The target is the flagellar biosynthesis repressor FlbT from Hyphomicrobiales.

Target sequence: MNISLRRGERIFINGAVLRVDRKVCLELLNDVTFLLESHVMQAESATTPLKRLYFVIQTMLMSPNDCETALQLCREMFVSLGGSAHDRRIMDGLRTAVQNIEDKKMFEALKTVRGLFPIEAELIAVNAEGAREVA

Starting minibinder: SRRSRIRKERLVRRLKRIAKRLLRSDNPYFVRSILKLLIAILEDYGHKSPRIQRRKKKLKRLLDSSEINARSSRKFVEFFEEILEEIRRE

Folding the sequences together gives this model.
Amino acid sequence: MNISLRRGERIFINGAVLRVDRKVCLELLNDVTFLLESHVMQAESATTPLKRLYFVIQTMLMSPNDCETALQLCREMFVSLGGSAHDRRIMDGLRTAVQNIEDKKMFEALKTVRGLFPIEAELIAVNAEGAREVA
Amino acid sequence: SRRSRIRKERLVRRLKRIAKRLLRSDNPYFVRSILKLLIAILEDYGHKSPRIQRRKKKLKRLLDSSEINARSSRKFVEFFEEILEEIRRE
Repeated sequence: MNISLRRGERIFINGAVLRVDRKVCLELLNDVTFLLESHVMQAESATTPLKRLYFVIQTMLMSPNDCETALQLCREMFVSLGGSAHDRRIMDGLRTAVQNIEDKKMFEALKTVRGLFPIEAELIAVNAEGAREVA
Repeated sequence: SRRSRIRKERLVRRLKRIAKRLLRSDNPYFVRSILKLLIAILEDYGHKSPRIQRRKKKLKRLLDSSEINARSSRKFVEFFEEILEEIRRE
């Protein structure tokens, strides 16, 4: 798998934060989890509870020395989501994400939460359609 | 309602604690990122107050355009806490 980085772009890979000083092409010779800076979720895009959770988890990868503060915010978000989530797929995914974070597997936690985004979108769309049909 | 007001007051208290903990960080990227998220969490509050909406927008613009250091971080956290208090009183 080939990754192109522009001068000054950062990549977050296996806990390392790398910045290139010129345009480079990286070839990944095995399966690894990475986060390109261009694909980082911006705060403005964190418009749903699960996207906000994703955003906080990604800050642990991008600012590893600040994990304690980010982890406290995550815990509050998990409690809030657990108290309001009624879909079993969401609840199971949240439980898995909590275990991943406790095991210090932040990349796996991000993947788990990202996998819940389509489910969250489906639930939001169903609720919006129900409200419009009733009106 | 009384339940809605209690939930709002709990949220305000929790967000104040998190914002104060940000002052322990010397990473300007982290401070900027978390403050922006905290402002976004408040998007459902203060709808009836143009002043609160203007102050949220102003803080967001300052975060986008300013250097983050120990001094400015304290000022931004204080600004965020003032907005939280205005929301609590509403």

The structures here are computed, and each effect on binding is a model's judgment of the interface, not a measurement.

In the first step, the L22F/F30G/I41L/K60E variant is predicted to bind far less avidly than the starting design. Binder Phe30, on helix 2, lies against target Thr59, Ser63, Asp66, Thr69 and Ala70, while the other mutated residues only graze FlbT. Removing that ring is the likeliest cause, but the model cannot place the variant reliably, and four simultaneous mutations leave the blame uncertain. The starting design remains the current lead.

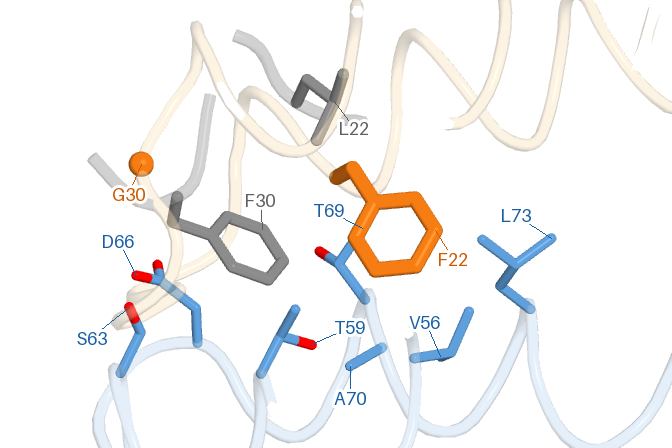
F30G and L22F, overlaid on the earlier design's pose, with old side chains gray, new ones orange, and target residues including Thr59, Thr69 and Leu73 blue. Dashes in these pictures mark polar contacts in a single prediction; only those that persist from model to model count as bonds in the text.

Following R14H/N27Y/F30H/K60N, the binder is expected to bind far more weakly, so the lead stands. In the lead, binder Arg14 rests on target Glu76, and binder Asn27 hydrogen-bonds from a loop to target Ser63. Both are replaced, and Phe30 becomes a smaller, more polar ring that may cover its patch poorly. There is no trustworthy pose to show the new contacts.

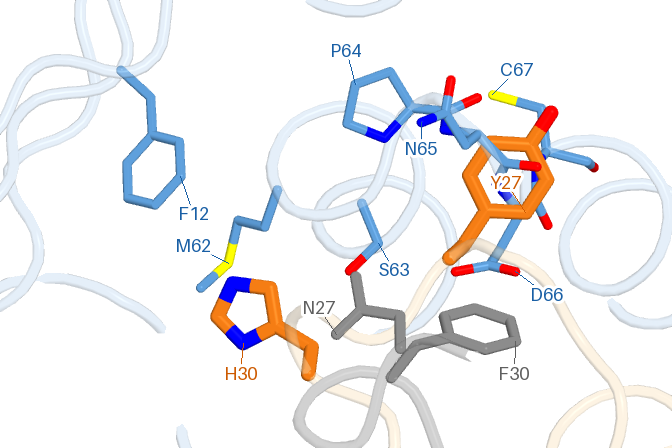
F30H and N27Y, overlaid on the earlier design's pose, near target Met62, Ser63 and Asp66.

From what the model says, Y29E/A40G/R61H/E85Q likely enhances binding, and this becomes the current lead. On binder helix 2, position 29 gives up its packing against target Met62. Ala40 brushed target Ala43 and Arg52, and Gly40 keeps only the light touch on Arg52. Binder positions 61 and 85 have no persistent contact before or after. The contacts don't explain the gain.

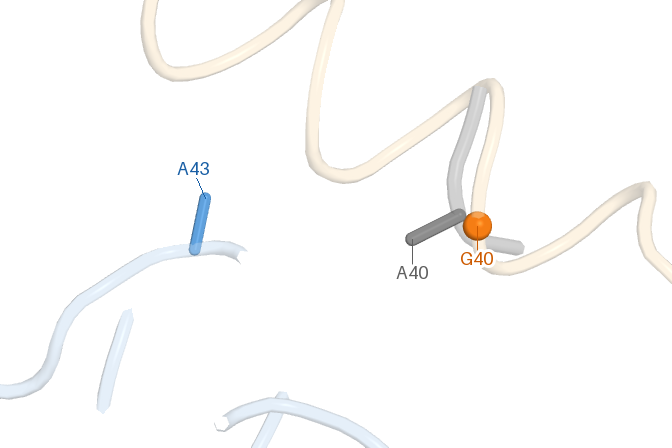
A40G beside target Ala43.

If V12A/G40Q is made, predicted binding is poorer, and the pair is dropped. Binder position 12 is off the interface, which points toward Gln40. It skims target Ala43, Glu44, Ala46 and Thr47 instead of Arg52. Binder Lys36 loses its salt bridge to target Glu44, and helix 1 loses packing on target Gln72 and Glu76. New polar contacts with target Asp66 and Arg52 apparently don't compensate.

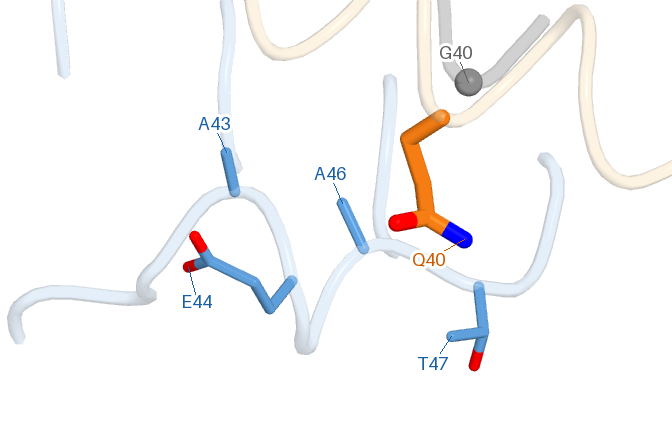
G40Q with target Ala43, Glu44, Ala46 and Thr47.

For S25P, the computed call is much weaker binding than the current lead. The binder's loop residue Ser25 hydrogen-bonds to target Asp66, and with proline the model finds no convincing complex. This single mutation shows that the position matters. Proline removes the hydroxyl and the backbone NH and also restricts the loop, so either lost bonding or altered shape could be responsible. Serine stays.

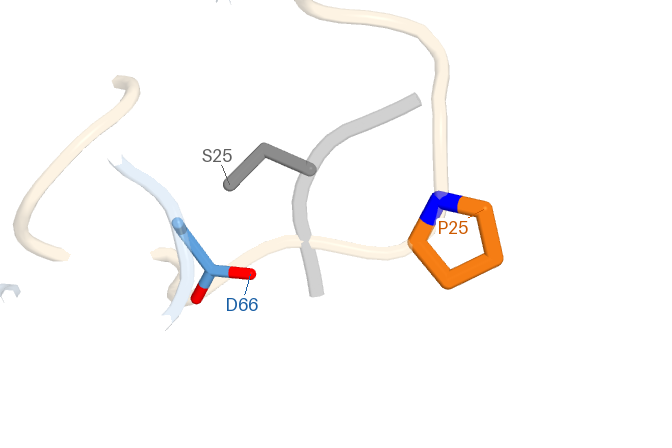
S25P beside target Asp66.

The L37V variant is predicted to bind more avidly than the current lead and takes its place. Leu37, on binder helix 2, sat against target Arg52 and Phe55. Valine keeps those contacts and adds target Val56, although a salt bridge from binder Arg17 to target Glu76 disappears. A shorter, branched hydrophobe probably fits more snugly against this target helix.

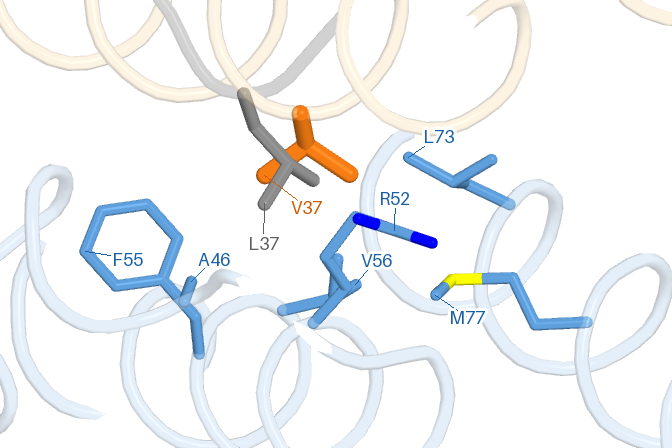
L37V among target Arg52, Phe55, Val56, Leu73 and Met77.

Following R14V/N27H/G40Y/D64E, modelled binding is far weaker, and none of the set is kept. Binder Val14 still meets target Glu76 but cannot form arginine's salt bridge, which binder Arg10 takes over. His27 in the binder loop loses the hydrogen bond to target Ser63, and binder Glu64 leaves a negative charge near target Glu44, as aspartate did. Binder Tyr40 presses on target Arg52, which loses its bridge to binder Glu43. The ring may disturb that arginine, but its effect isn't isolated.

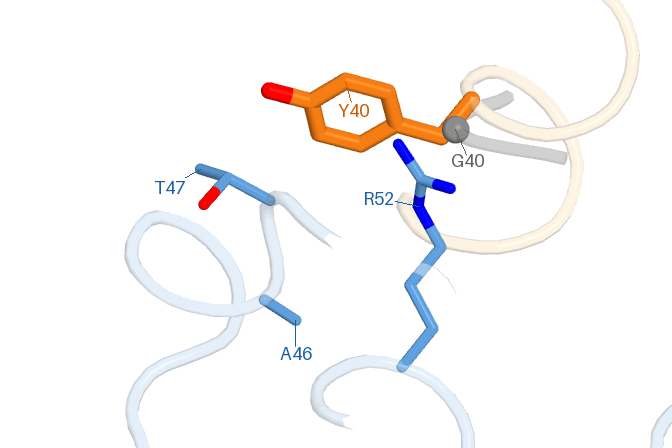
G40Y with target Ala46, Thr47 and Arg52.

According to the model, R14K likely has little effect on binding. Lysine at this helix 1 position still lies against target Glu76, but without the salt bridge, suggesting that this particular ion pair adds little. The lead keeps Arg14.

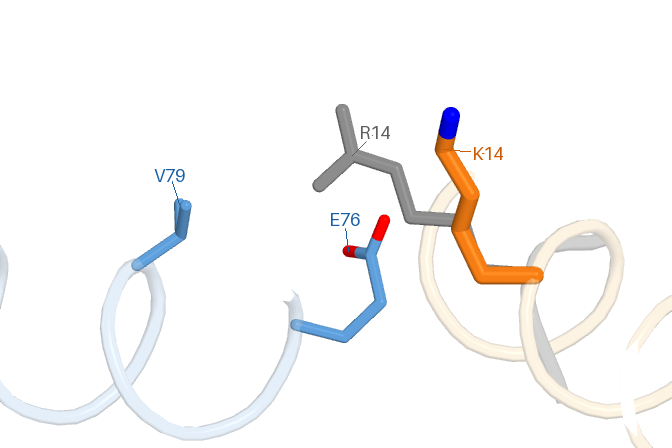
R14K near target Glu76 and Val79.

With R17E/I41E, binding is expected to be comparable, so the lead is unchanged. On binder helix 2, Glu41 preserves isoleucine's packing against target Met77 and adds a salt bridge to target Arg52. Binder position 17, previously without a stable contact, now just reaches target Gln72. Meanwhile, binder Asn27 and Phe30 lose their hold on target Ser63, and binder Arg10 replaces Arg14 in the bridge to target Glu76. Gains and losses may cancel.

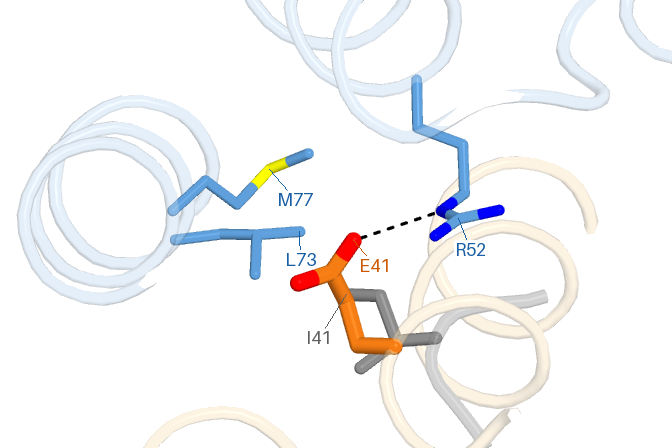
I41E with target Arg52, Leu73 and Met77.

The computed call on L15I/I41V is weakened binding, and it is set aside. Binder position 15, on helix 1, loses its faint contact with target Leu73. Binder Val41 only grazes target Arg52 and Met77, whereas isoleucine packed against the methionine. Binder Arg21 also comes off target Thr69. Valine is plausibly too short here, though L15I may contribute.

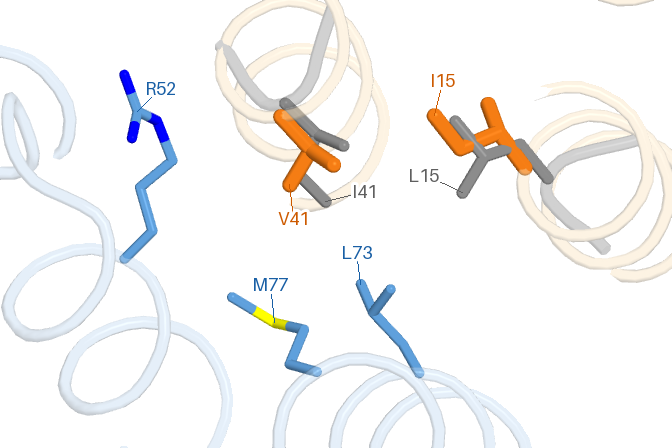
I41V and L15I with target Arg52, Leu73 and Met77.

The L22A/F30R/I41Y/E43V variant is predicted to bind far less avidly than the current lead and is discarded. With no dependable pose, only the old contacts offer clues. A flexible, charged side chain replaces the binder's Phe30 ring, a bulky tyrosine replaces the isoleucine on target Met77, and binder Val43 cannot form a salt bridge with target Arg52. Any of these could hurt.

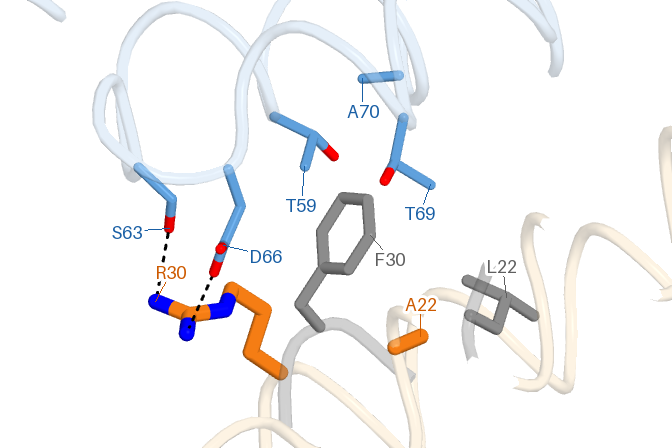
F30R and L22A with target Thr59, Ser63, Asp66, Thr69 and Ala70.

After N27G/G40V, the binder is expected to bind much more weakly, and the lead holds. Binder Gly27 cannot make asparagine's side-chain hydrogen bond to target Ser63, and may loosen the loop. Binder Val40 leans on target Arg52, where glycine hardly touched. The salt bridges from binder Arg14, Lys36 and Glu43 all vanish, though Arg17 gains one with target Glu76. Either mutation could have shifted how the binder sits.

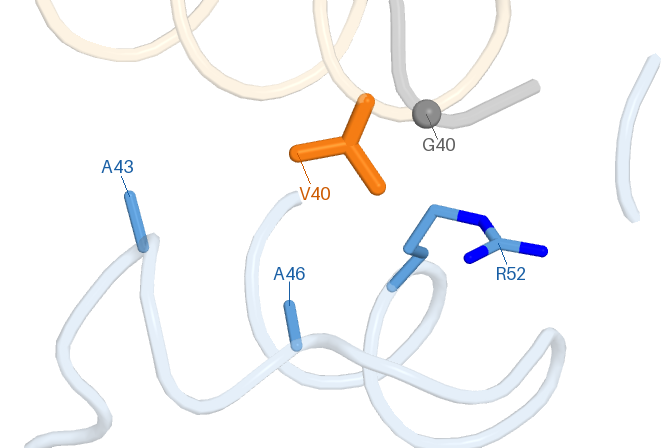
G40V near target Ala43, Ala46 and Arg52.

The model suggests that L38M leaves binding about the same. Both side chains pack from helix 2 against target Leu73, so this spot seems to accept either hydrophobe. Target Arg52 swaps binder Glu43 for Asp44 as its partner, and binder Arg17 picks up target Glu76. Leucine is retained.

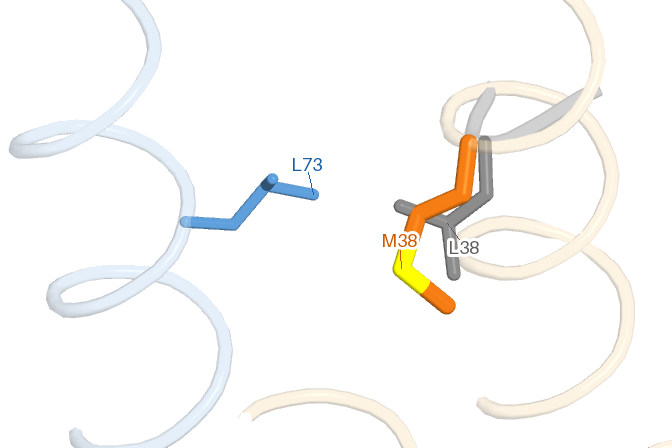
L38M beside target Leu73.

If V37N is made, predicted binding is far poorer, so valine stays. Binder Asn37 gains a hydrogen bond to the backbone of target Arg52 and contacts target Leu73, but gives up valine's packing on target Phe55 and Val56. Binder Lys36 and Glu43 lose their salt bridges too. The new hydrogen bond probably cannot repay the cost of stripping water from an amide in such a greasy site.

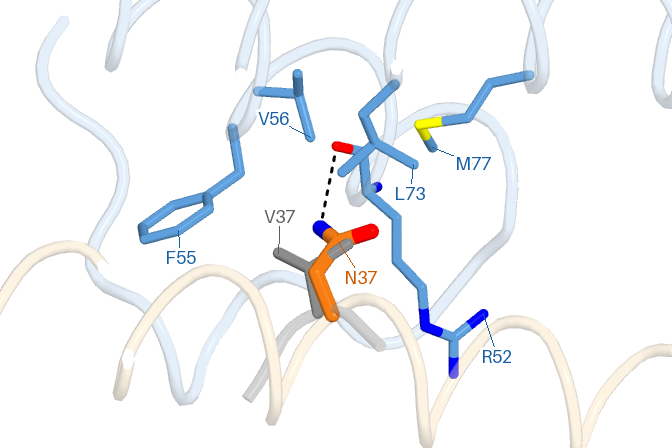
V37N among target Arg52, Phe55, Val56, Leu73 and Met77.

For L15I/G40E, the computed call is essentially unchanged, and the lead stays as it is. Binder Ile15 again loses touch with target Leu73. Binder Glu40 settles against target Arg52, while binder Glu43 loses its bridge there. So position 40 can accept a larger residue, perhaps because a negative charge suits the neighbouring arginine. This step also makes I41V the likelier culprit in the earlier L15I pairing.

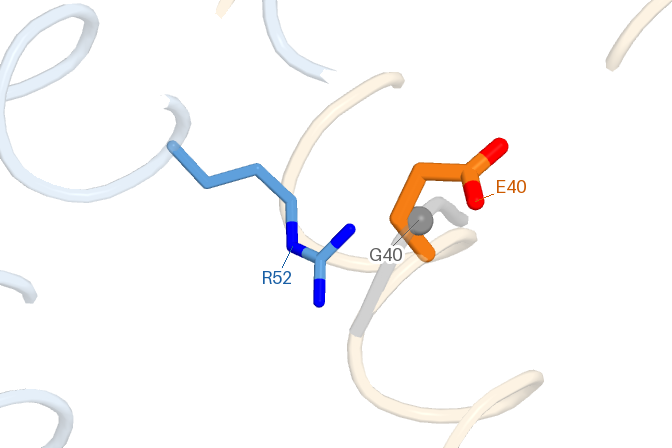
G40E beside target Arg52.

The S33G/I41E variant is predicted to bind more avidly and becomes the current lead. Binder Glu41 again forms a salt bridge with target Arg52 while keeping the packing on target Met77. Also on helix 2, Gly33 only brushes target Ala43 and Phe55, where serine rested against the ring, and binder Arg21 comes off target Thr69. The new bridge is the tempting explanation, but I41E gave no net gain alongside R17E. Either R17E masked its benefit or S33G contributes here.

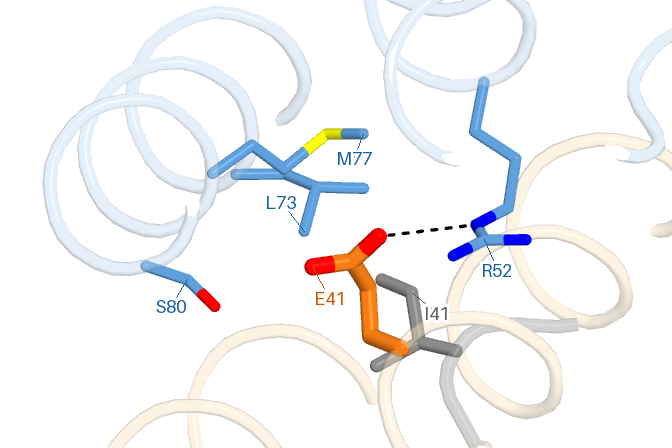
I41E with target Arg52, Leu73, Met77 and Ser80.

Following L22I, the binder is expected to bind about as strongly as before. Either isomer on helix 1 makes only glancing contact with target Thr69, so the branching probably matters little. Leu22 is kept.

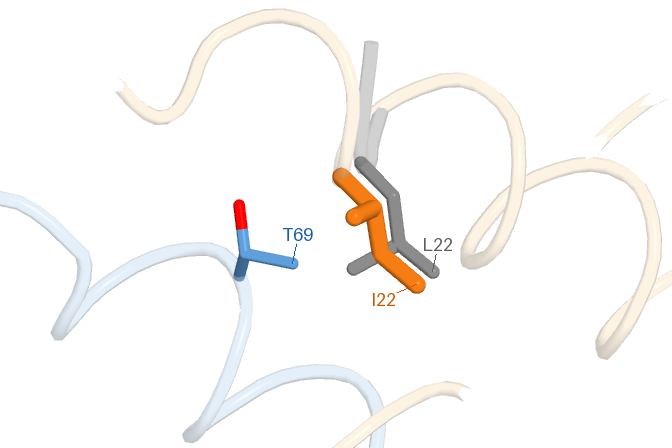
L22I beside target Thr69.

The best design overall is the lead from the S33G/I41E step. It carries Y29E/S33G/L37V/A40G/I41E/R61H/E85Q, has a confidently modelled interface, and is predicted to bind far better than the start.

Final sequence: SRRSRIRKERLVRRLKRIAKRLLRSDNPEFVRGILKVLIGELEDYGHKSPRIQRRKKKLKHLLDSSEINARSSRKFVEFFEEILQEIRRE

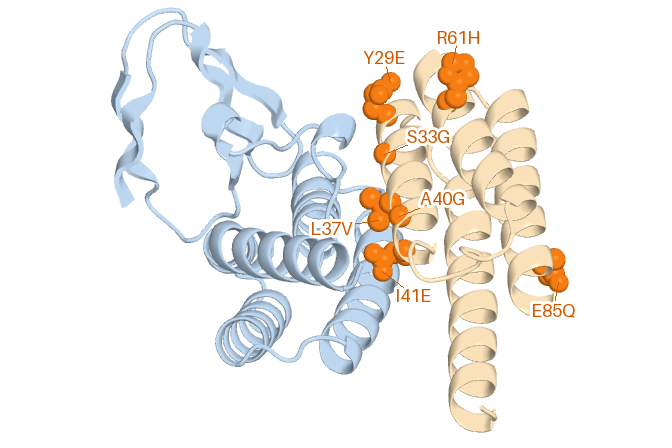
The whole final complex, with the target pale blue, the binder pale orange, and side chains that differ from the start as orange spheres.

Against FlbT, the predictions favor a hydrophobic stripe along binder helix 2. Phe30 covers the target patch from Thr59 to Ala70, Ile34 and Leu38 meet target Leu73, and Val37 fits against target Arg52, Phe55, Val56 and Met77. Position 37 has the cleanest evidence: compact valine beats leucine, and polar asparagine does far worse. Methionine is tolerated at 38. Every variant lacking Phe30 fares badly, although each carries other mutations.

Around that stripe, the predictions favor complementary polar groups. Target Arg52 takes salt bridges from binder Glu41 and Glu43 and a hydrogen bond from the Gly40 backbone, and position 41 seems to need enough length to reach target Met77. Binder Lys36 pairs with target Glu44, while the binder loop offers Ser25 to target Asp66 and Asn27 to target Ser63. On helix 1, Ile18 packs against target Gln72 and Leu73, and Arg14 and Arg21 pair with target Glu76 and Glu68, with lysine serving about as well at 14.

The predictions argue against proline at 25 and asparagine at 37 and, less directly, against replacing Phe30, shortening 41 to valine, or putting glutamine, valine or tyrosine at 40, where glycine or glutamate is the safer choice.